A binder for this site faces two chemical tasks at once. It must satisfy the backbone hydrogen-bonding groups along an exposed β-strand edge, and it must cover the largely nonpolar surface beside that strand without burying unpaired polar groups. The site belongs to an OsmC family protein from Streptomyces, and the binder is a 78-residue miniprotein. All structures and binding outcomes here are computed, and none has been measured.

Target sequence: MAAGWAACFLGALRRAATTRKIRLTSITITAEFTLTHGDDGEFNLSAVLNPVLGGVDQATAEALAHAAHRVCPYSKATRDDIPVTIDATTV

Starting binder: PSEIEEFLEELADKFIEAAMKNGTATMKLELTREVAKKVVKAFSGDDGDGDDDDDVLEAAAAFITAFMEIILEKIKKL

The two are predicted to dock like this:
């Protein structure tokens, strides 16, 4: 499941970069997980995935990540309906 | 290989314990290129002689998915 999403997202990122004639110098992922435990005993898990893209400005990093996420949303790869947000940044 | 799984199990236990104690917990994980190579070798057995960018995304997907699955399994038992 995870390998399929990774391959799809990377392919979409590389295609978006190629279309824009952009060469990415590096890719790093930061993930931030939040787990809440409500008064009713319910747990809720959510995540923010932060791809950090080298060799581009911030606007370009956001455009590439948005294009890739539109094609390959991480939430589609999970069956538990965990909210996942993509927050791209640059170095 | 089982070393990373044991690490993830312990991390998930502490994360859940903190959430139960405080009502909420947040955990931030950063996968650098060096860490990603180790994670890919642990899960896939590759020697990491491929594209470094592919290794980072593969490692991130594997690590994040495994951690979330471990958390979900543990909270189902509670």

The binder's strand pairs with the target's from I29 to H37. Binder helix 1 covers target L35 and F43, while helix 3 stretches from target I27 past A6 to L45. Each variant is made from the reference, the best design so far, and compared with it. We begin with the starting binder in that role.

For this binder, F15Y, I16M, D51F and I75E together are predicted to hinder binding. Binder F15 lay against target F33, T34 and L35, whereas tyrosine only grazes L35. E75 hydrogen-bonds to the backbone of target F43 but brings charge to a nonpolar patch, and binder L72 loses target L45 and I82. M16 keeps the old contacts, and F51 makes no lasting ones. The added polar groups may be costly to bury.

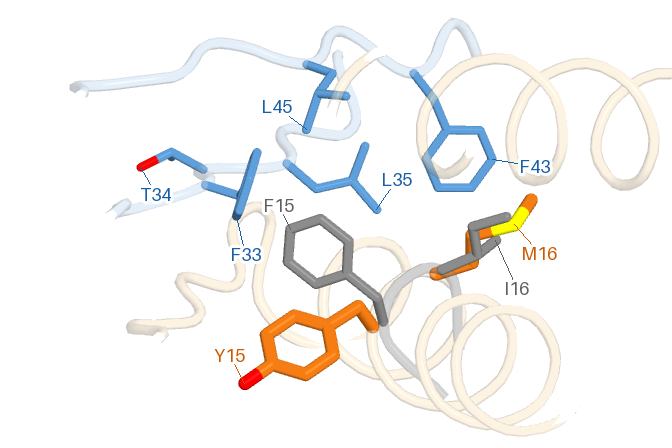
F15Y and I16M near target F33, L35 and F43, with old side chains gray, new ones orange and target residues blue. In every panel, a dashed line is a polar contact in that particular model; the text counts only contacts that most of the models share.

Carrying L29M, D53A, L57A and I70V, the binder is predicted to bind like the reference. M29 preserves the backbone bond to target A31 and contact with F33, and A57 still reaches target L10 and I27. A53 mostly withdraws from target I27, and position 70 stays off the interface. Binder L31 loses its backbone bond to target I29, perhaps offset by new contacts from binder E30 and I64.

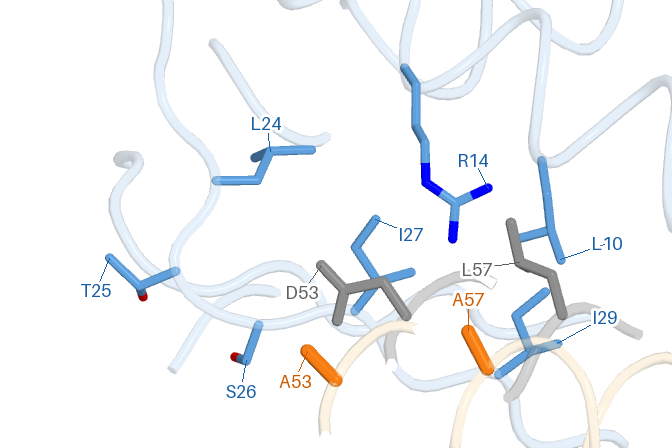
L57A and D53A near target L10, R14 and I27.

With G23A, E30D, L31Y and L57M, predicted binding is essentially unaffected. A23 retains the backbone bond to target H37, and D30 settles against target T30. Y31 gives up the bond to target I29, while M57 shifts from target L10 toward T28 and I29. The gains and losses may balance.

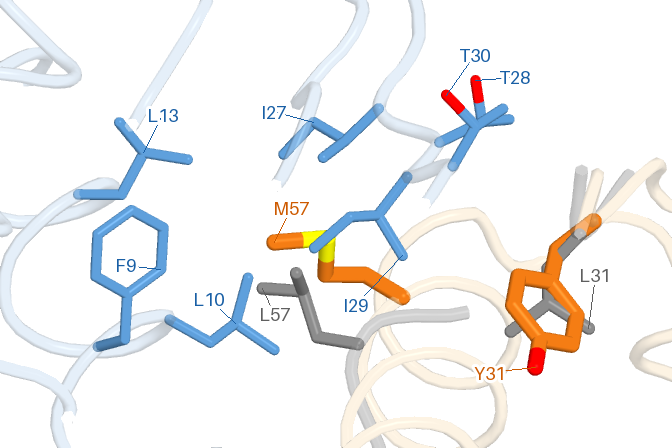
L57M and L31Y near target L10, I27 and I29.

The predicted affinity of the E30K and I71S variant stays about level with the reference. Position 30 only skims target I29 and T30, which may explain why reversing its charge is tolerated. S71 loses target L45, but binder F15 picks up that contact.

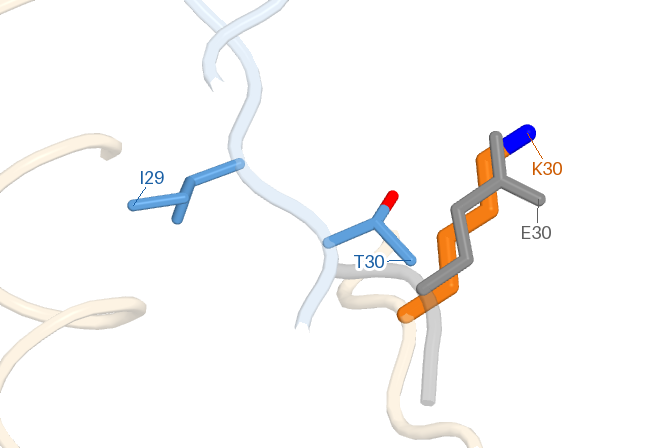
E30K beside target I29 and T30.

With L29Y, L31V and D53G, the binder is expected to bind about as tightly. Y29 no longer rests on target F33, though binder F63 now does, and G53 scarcely reaches target I27. Both strand positions keep their bonds to target A31 and I29, a reminder that backbone pairing can survive very different side chains.

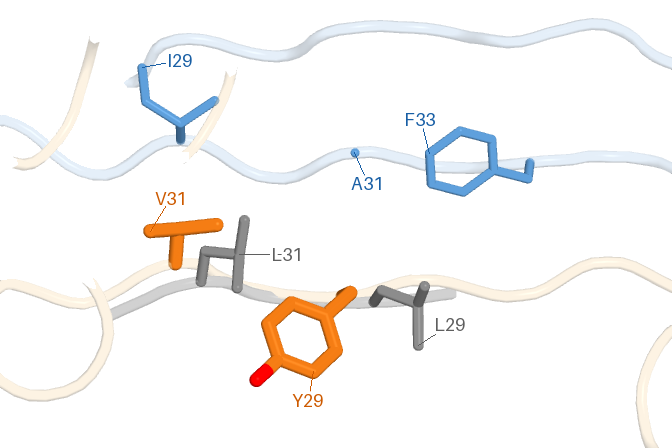
L29Y and L31V near target I29, A31 and F33.

The binder with M20L, T24K, D54E and M68V is modelled to bind as avidly as the reference. L20 covers target H37 and F43 as methionine did, and K24 makes fuller contact with target T34 and T36. E54 loses the salt bridge to target R14, suggesting that this ion pair is dispensable. V68 trades target F33 for L45.

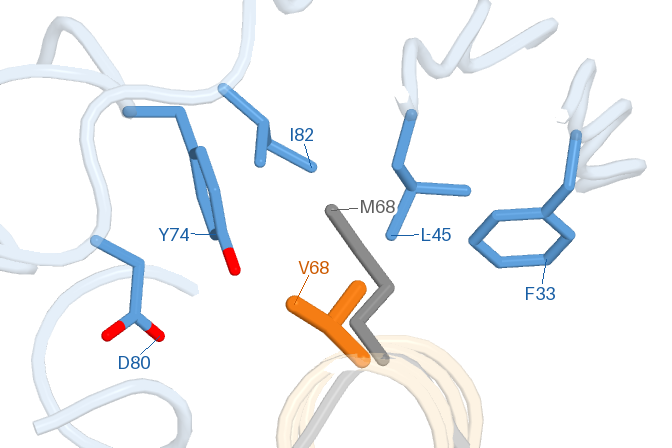
M68V near target F33, L45 and I82.

For this binder, A61I with I71V is predicted to be binding-neutral. I61 keeps alanine's contact with target A6 and adds I29, while the smaller V71 still meets target L45. Extra nonpolar contact does not automatically bring a gain.

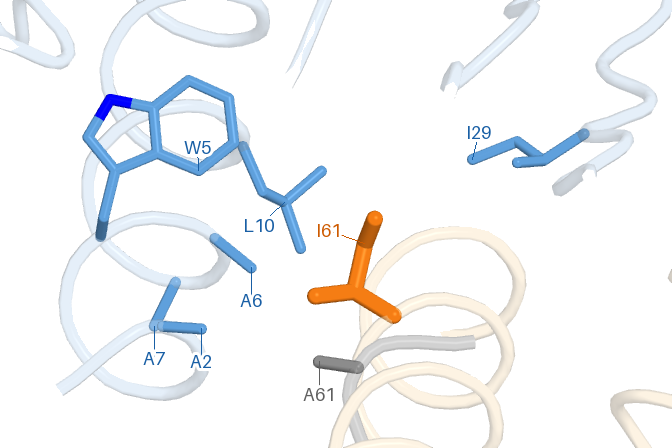
A61I near target A6 and I29.

Carrying E30G and M68Y, the binder is expected to bind much as the reference does. Y68 keeps target F33 and I82, adds L45, and hydrogen-bonds to T78 and the D80 backbone. G30 remains peripheral, but binder L29 loses target F33 and binder L31 loses its bond to target I29. Glycine favors strands poorly, so it may cancel a benefit from tyrosine.

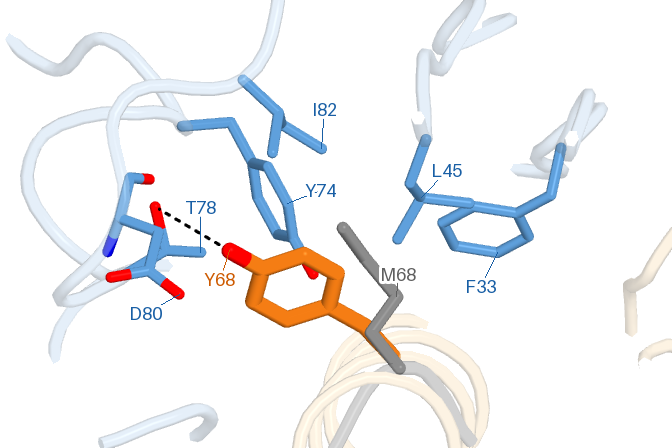
M68Y near target F33, T78, D80 and I82.

As for A19S, T24N, R33V and M68L, computed binding is about unchanged. S19 stays against target L35 and adds a hydrogen bond to its backbone, and N24 meets target T36. Binder position 33, already marginal, leaves the interface. L68 keeps target F33 and exchanges I82 for L45, one nonpolar partner for another.

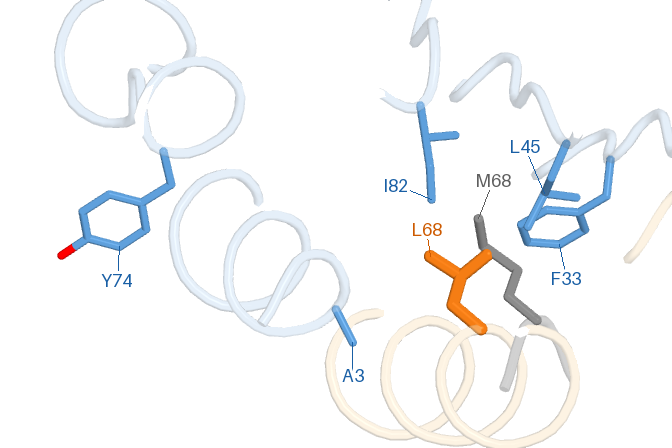
M68L near target F33, L45 and I82.

The variant with F15M, R33Y, D53E and A61R probably matches the reference in predicted affinity. M15 still covers target F33 and L35, so an aromatic ring seems unnecessary there. Y33 reaches target T28, and E53 gains a salt bridge to target R14 and a bond to the I27 backbone. R61 loses target A6, which may offset these additions.

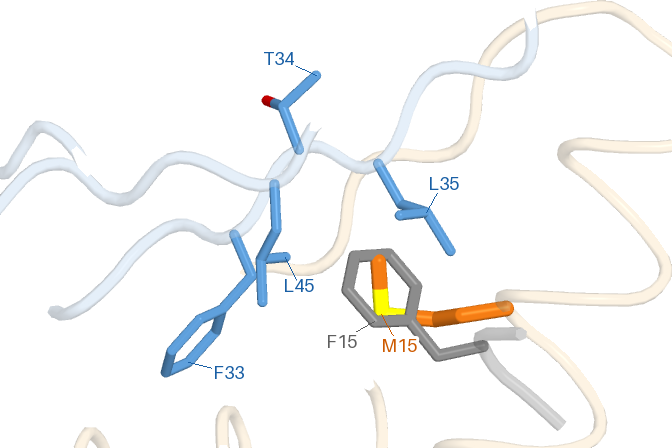
F15M near target F33, T34 and L35.

With D53K, E58L and M68L, the binder is expected to bind just as tightly. K53 leaves target I27 to hydrogen-bond with the backbone of target L24, and position 58 remains clear of the interface. L68 again swaps target I82 for L45. Position 53 appears to accept either charge.

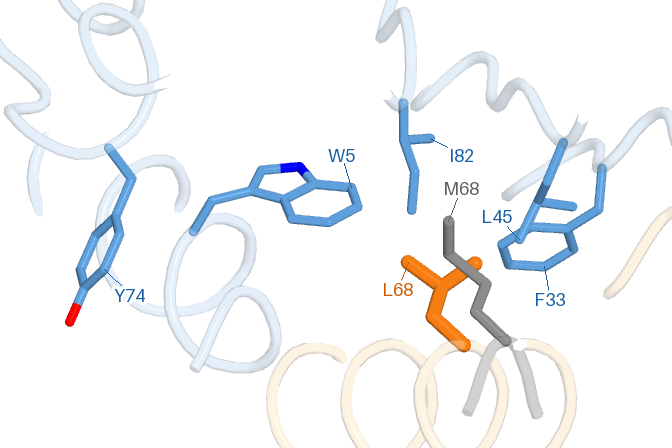
M68L among target W5, F33, L45 and I82.

The binder with L29V, D54S, E58K and F67Y is predicted to hold the target about as avidly as the reference. V29 keeps its backbone bond to target A31 but falls short of F33, which binder Y67 still covers and F63 now joins. K58 has no persistent partner. S54 gives up the salt bridge to target R14, again without an evident net cost.

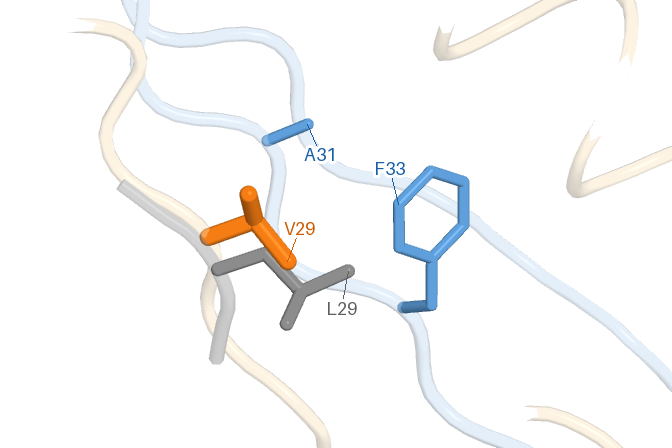
L29V near target A31 and F33.

For this binder, D53A, A62L and M68P come out binding-neutral in the prediction. A53 loosens from target I27, L62 finds target A2, and P68 retains target F33 but loses I82. Binder I64 moves from target F33 to Y74. Proline usually disrupts a helix, and the contacts do not clearly explain its tolerance here.

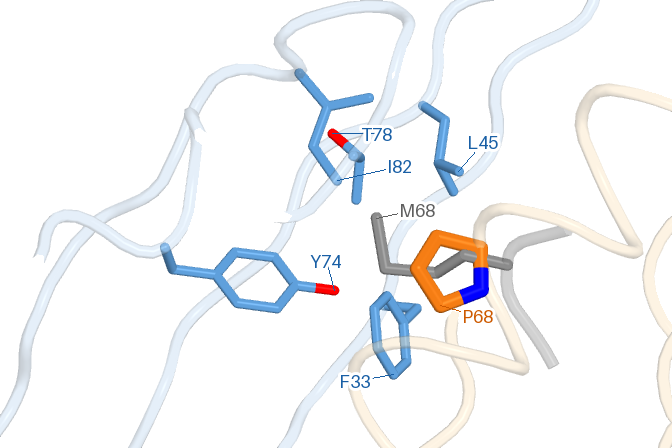
M68P near target F33, Y74 and I82.

Carrying D53S and T65D, the binder is predicted to bind better than the reference, and this variant takes its place. S53 touches target I27 as aspartate did. T65 rested on target A2, whereas D65 sits against target G4 and A6 and hydrogen-bonds to the backbone of W5, A6 and A7. These residues begin a helix, where unpaired NH groups and a partial positive charge suit a carboxylate. Such helix capping is the likeliest explanation, although T65D is not tested alone.

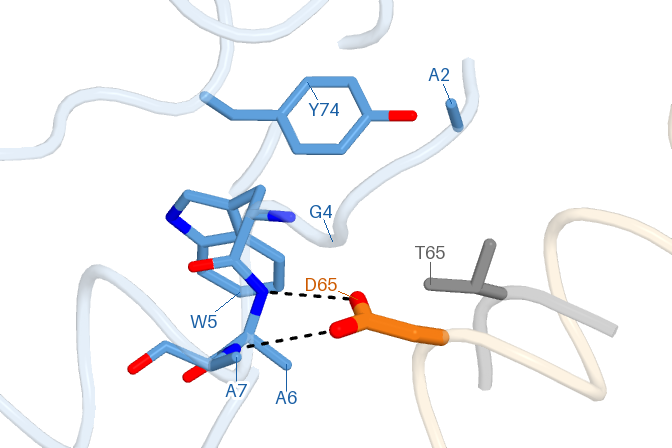
T65D beside target G4, W5, A6 and A7.

With T24K, L31F and L57T, predicted binding improves greatly, and all three pass into the new reference. K24 lies across target T34 and T36, which threonine only brushed. F31 keeps the backbone bond to target I29 and adds nonpolar contact with it. T57 retains target L10 and R14 but releases I27, and binder M68 gains target W5. Since T24K made the same contacts in an earlier neutral variant, F31 is an attractive explanation, but the credit cannot be separated.

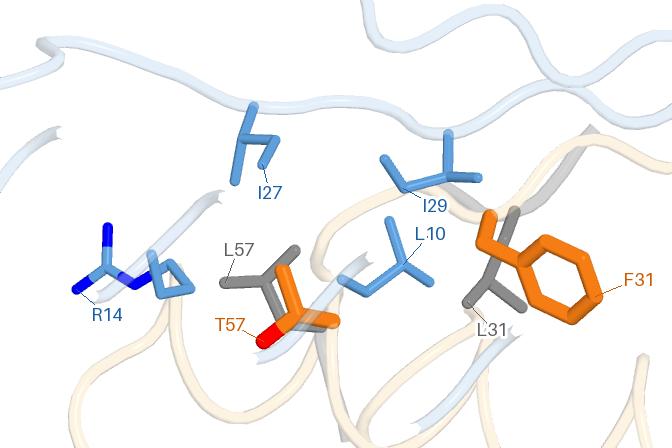
L57T and L31F near target L10, R14, I27 and I29.

The predicted affinity of the M20L, A59G and I71V variant sinks below the reference. L20 keeps target H37 and F43, but V71 now hardly reaches target L45, and binder M68 loses target W5. M20L and I71V each appeared in neutral variants of the starting binder. Glycine at 59, although off the interface, may therefore contribute by destabilizing helix 3.

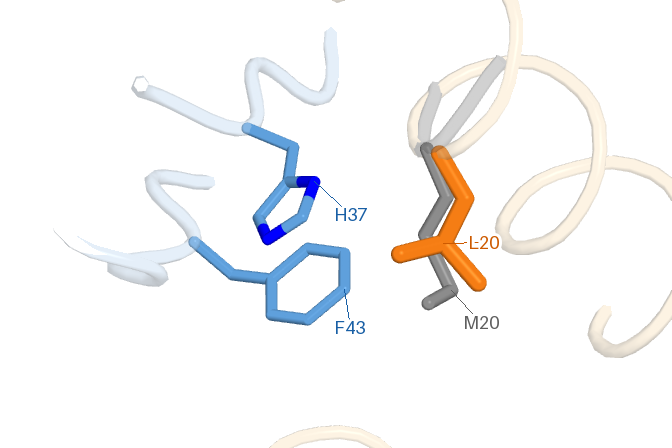
M20L near target H37 and F43.

With F15L, K28Q, L29F and D54E, the binder is expected to bind more tightly, and this variant becomes the reference. L15 keeps only target L35, Q28 stays on target T30, and E54 touches target R14 without the former salt bridge. F29 preserves the bond to target A31 and sets an aromatic ring against F33, while binder T26 gains a hydrogen bond to target T34. The larger F29 may complement the smaller L15, but the contacts do not settle the cause.

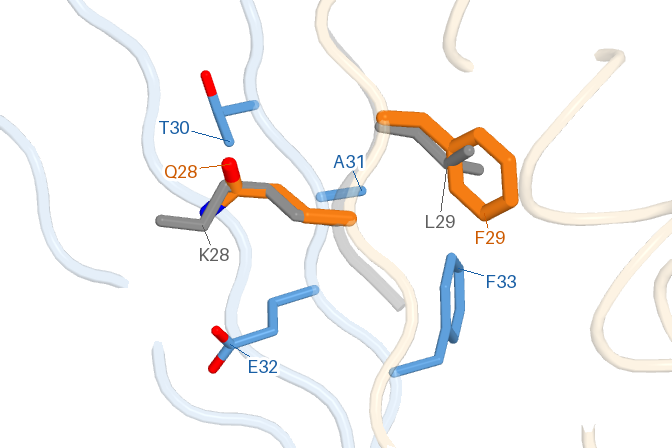
L29F and K28Q near target T30, A31 and F33.

The binder with A19L, T57A and L78W is predicted to bind less avidly than the reference, which stands. L19 spreads from target L35 onto T36, H37 and F43, while binder I16 loses both L35 and F43. This suggests that the bulkier residue displaces its neighbor. A57 also loses target L10, and W78 meets target F43 just as leucine did.

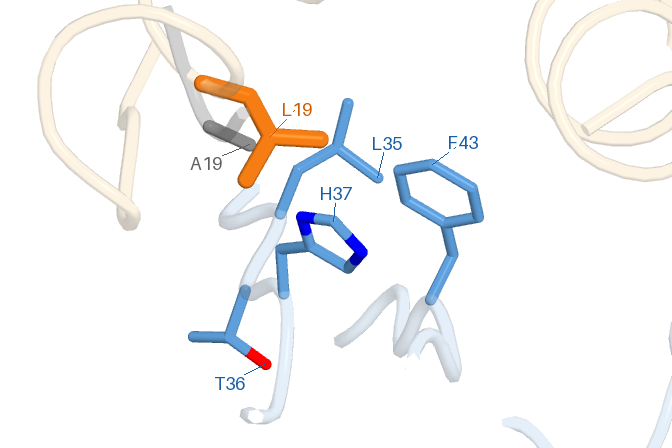
A19L near target L35, T36, H37 and F43.

For this binder, Q28M, T32D and A61K are predicted to hinder binding severely. M28 stays on target T30, and D32 remains at the fringe of target T28. Binder A61 sat against target A6 and A7; lysine shifts to A7 and L10, and binder M68 loses target Y74. A long cation might disturb the nearby D65 cap. Isoleucine and arginine were tolerated at 61 before that cap existed, so size or charge alone is an insufficient explanation, and the other substitutions may contribute.

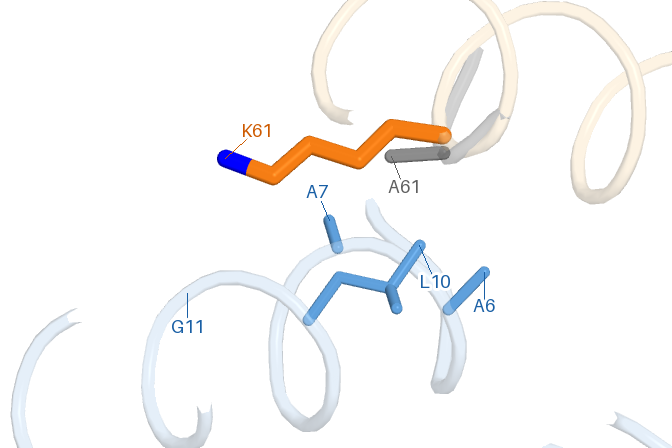
A61K near target A6, A7 and L10.

The best design overall carries F15L, T24K, K28Q, L29F, L31F, D53S, D54E, L57T and T65D. It is predicted to bind far better than the starting binder, with a confidently modelled interface.

Final binder: PSEIEEFLEELADKLIEAAMKNGKATMQFEFTREVAKKVVKAFSGDDGDGDDSEDVTEAAAAFIDAFMEIILEKIKKL

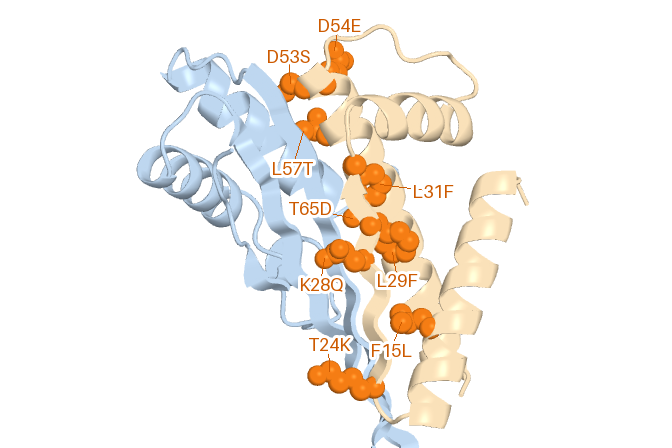
The final complex, with the target pale blue, the binder pale orange and side chains that differ from the start as orange spheres.

The predictions favor a binder that pairs its backbone with target I29, A31, F33, L35 and H37, using positions 31, 29, 27, 25 and 23. They favor phenylalanine at binder 29 and 31 over target F33 and I29, and aspartate at 65 to cap the target helix at W5 to A7. Lysine at 24 and threonine at 57 accompany the largest gain, though each of these preferences comes from combined substitutions.

Around that core, the favored design keeps nonpolar side chains at binder 15, 16, 20, 64, 67, 68, 71, 72 and 75, covering target F33, L35, F43, L45 and I82, with small residues at 19 and 61. Binder positions 30, 53 and 58 appear permissive, and a salt bridge to target R14 seems optional. With the same caution about combined changes, the predictions argue against tyrosine at 15 together with charge at 75, bulk at 19, glycine within helix 3, and lysine at 61 beside the capping aspartate.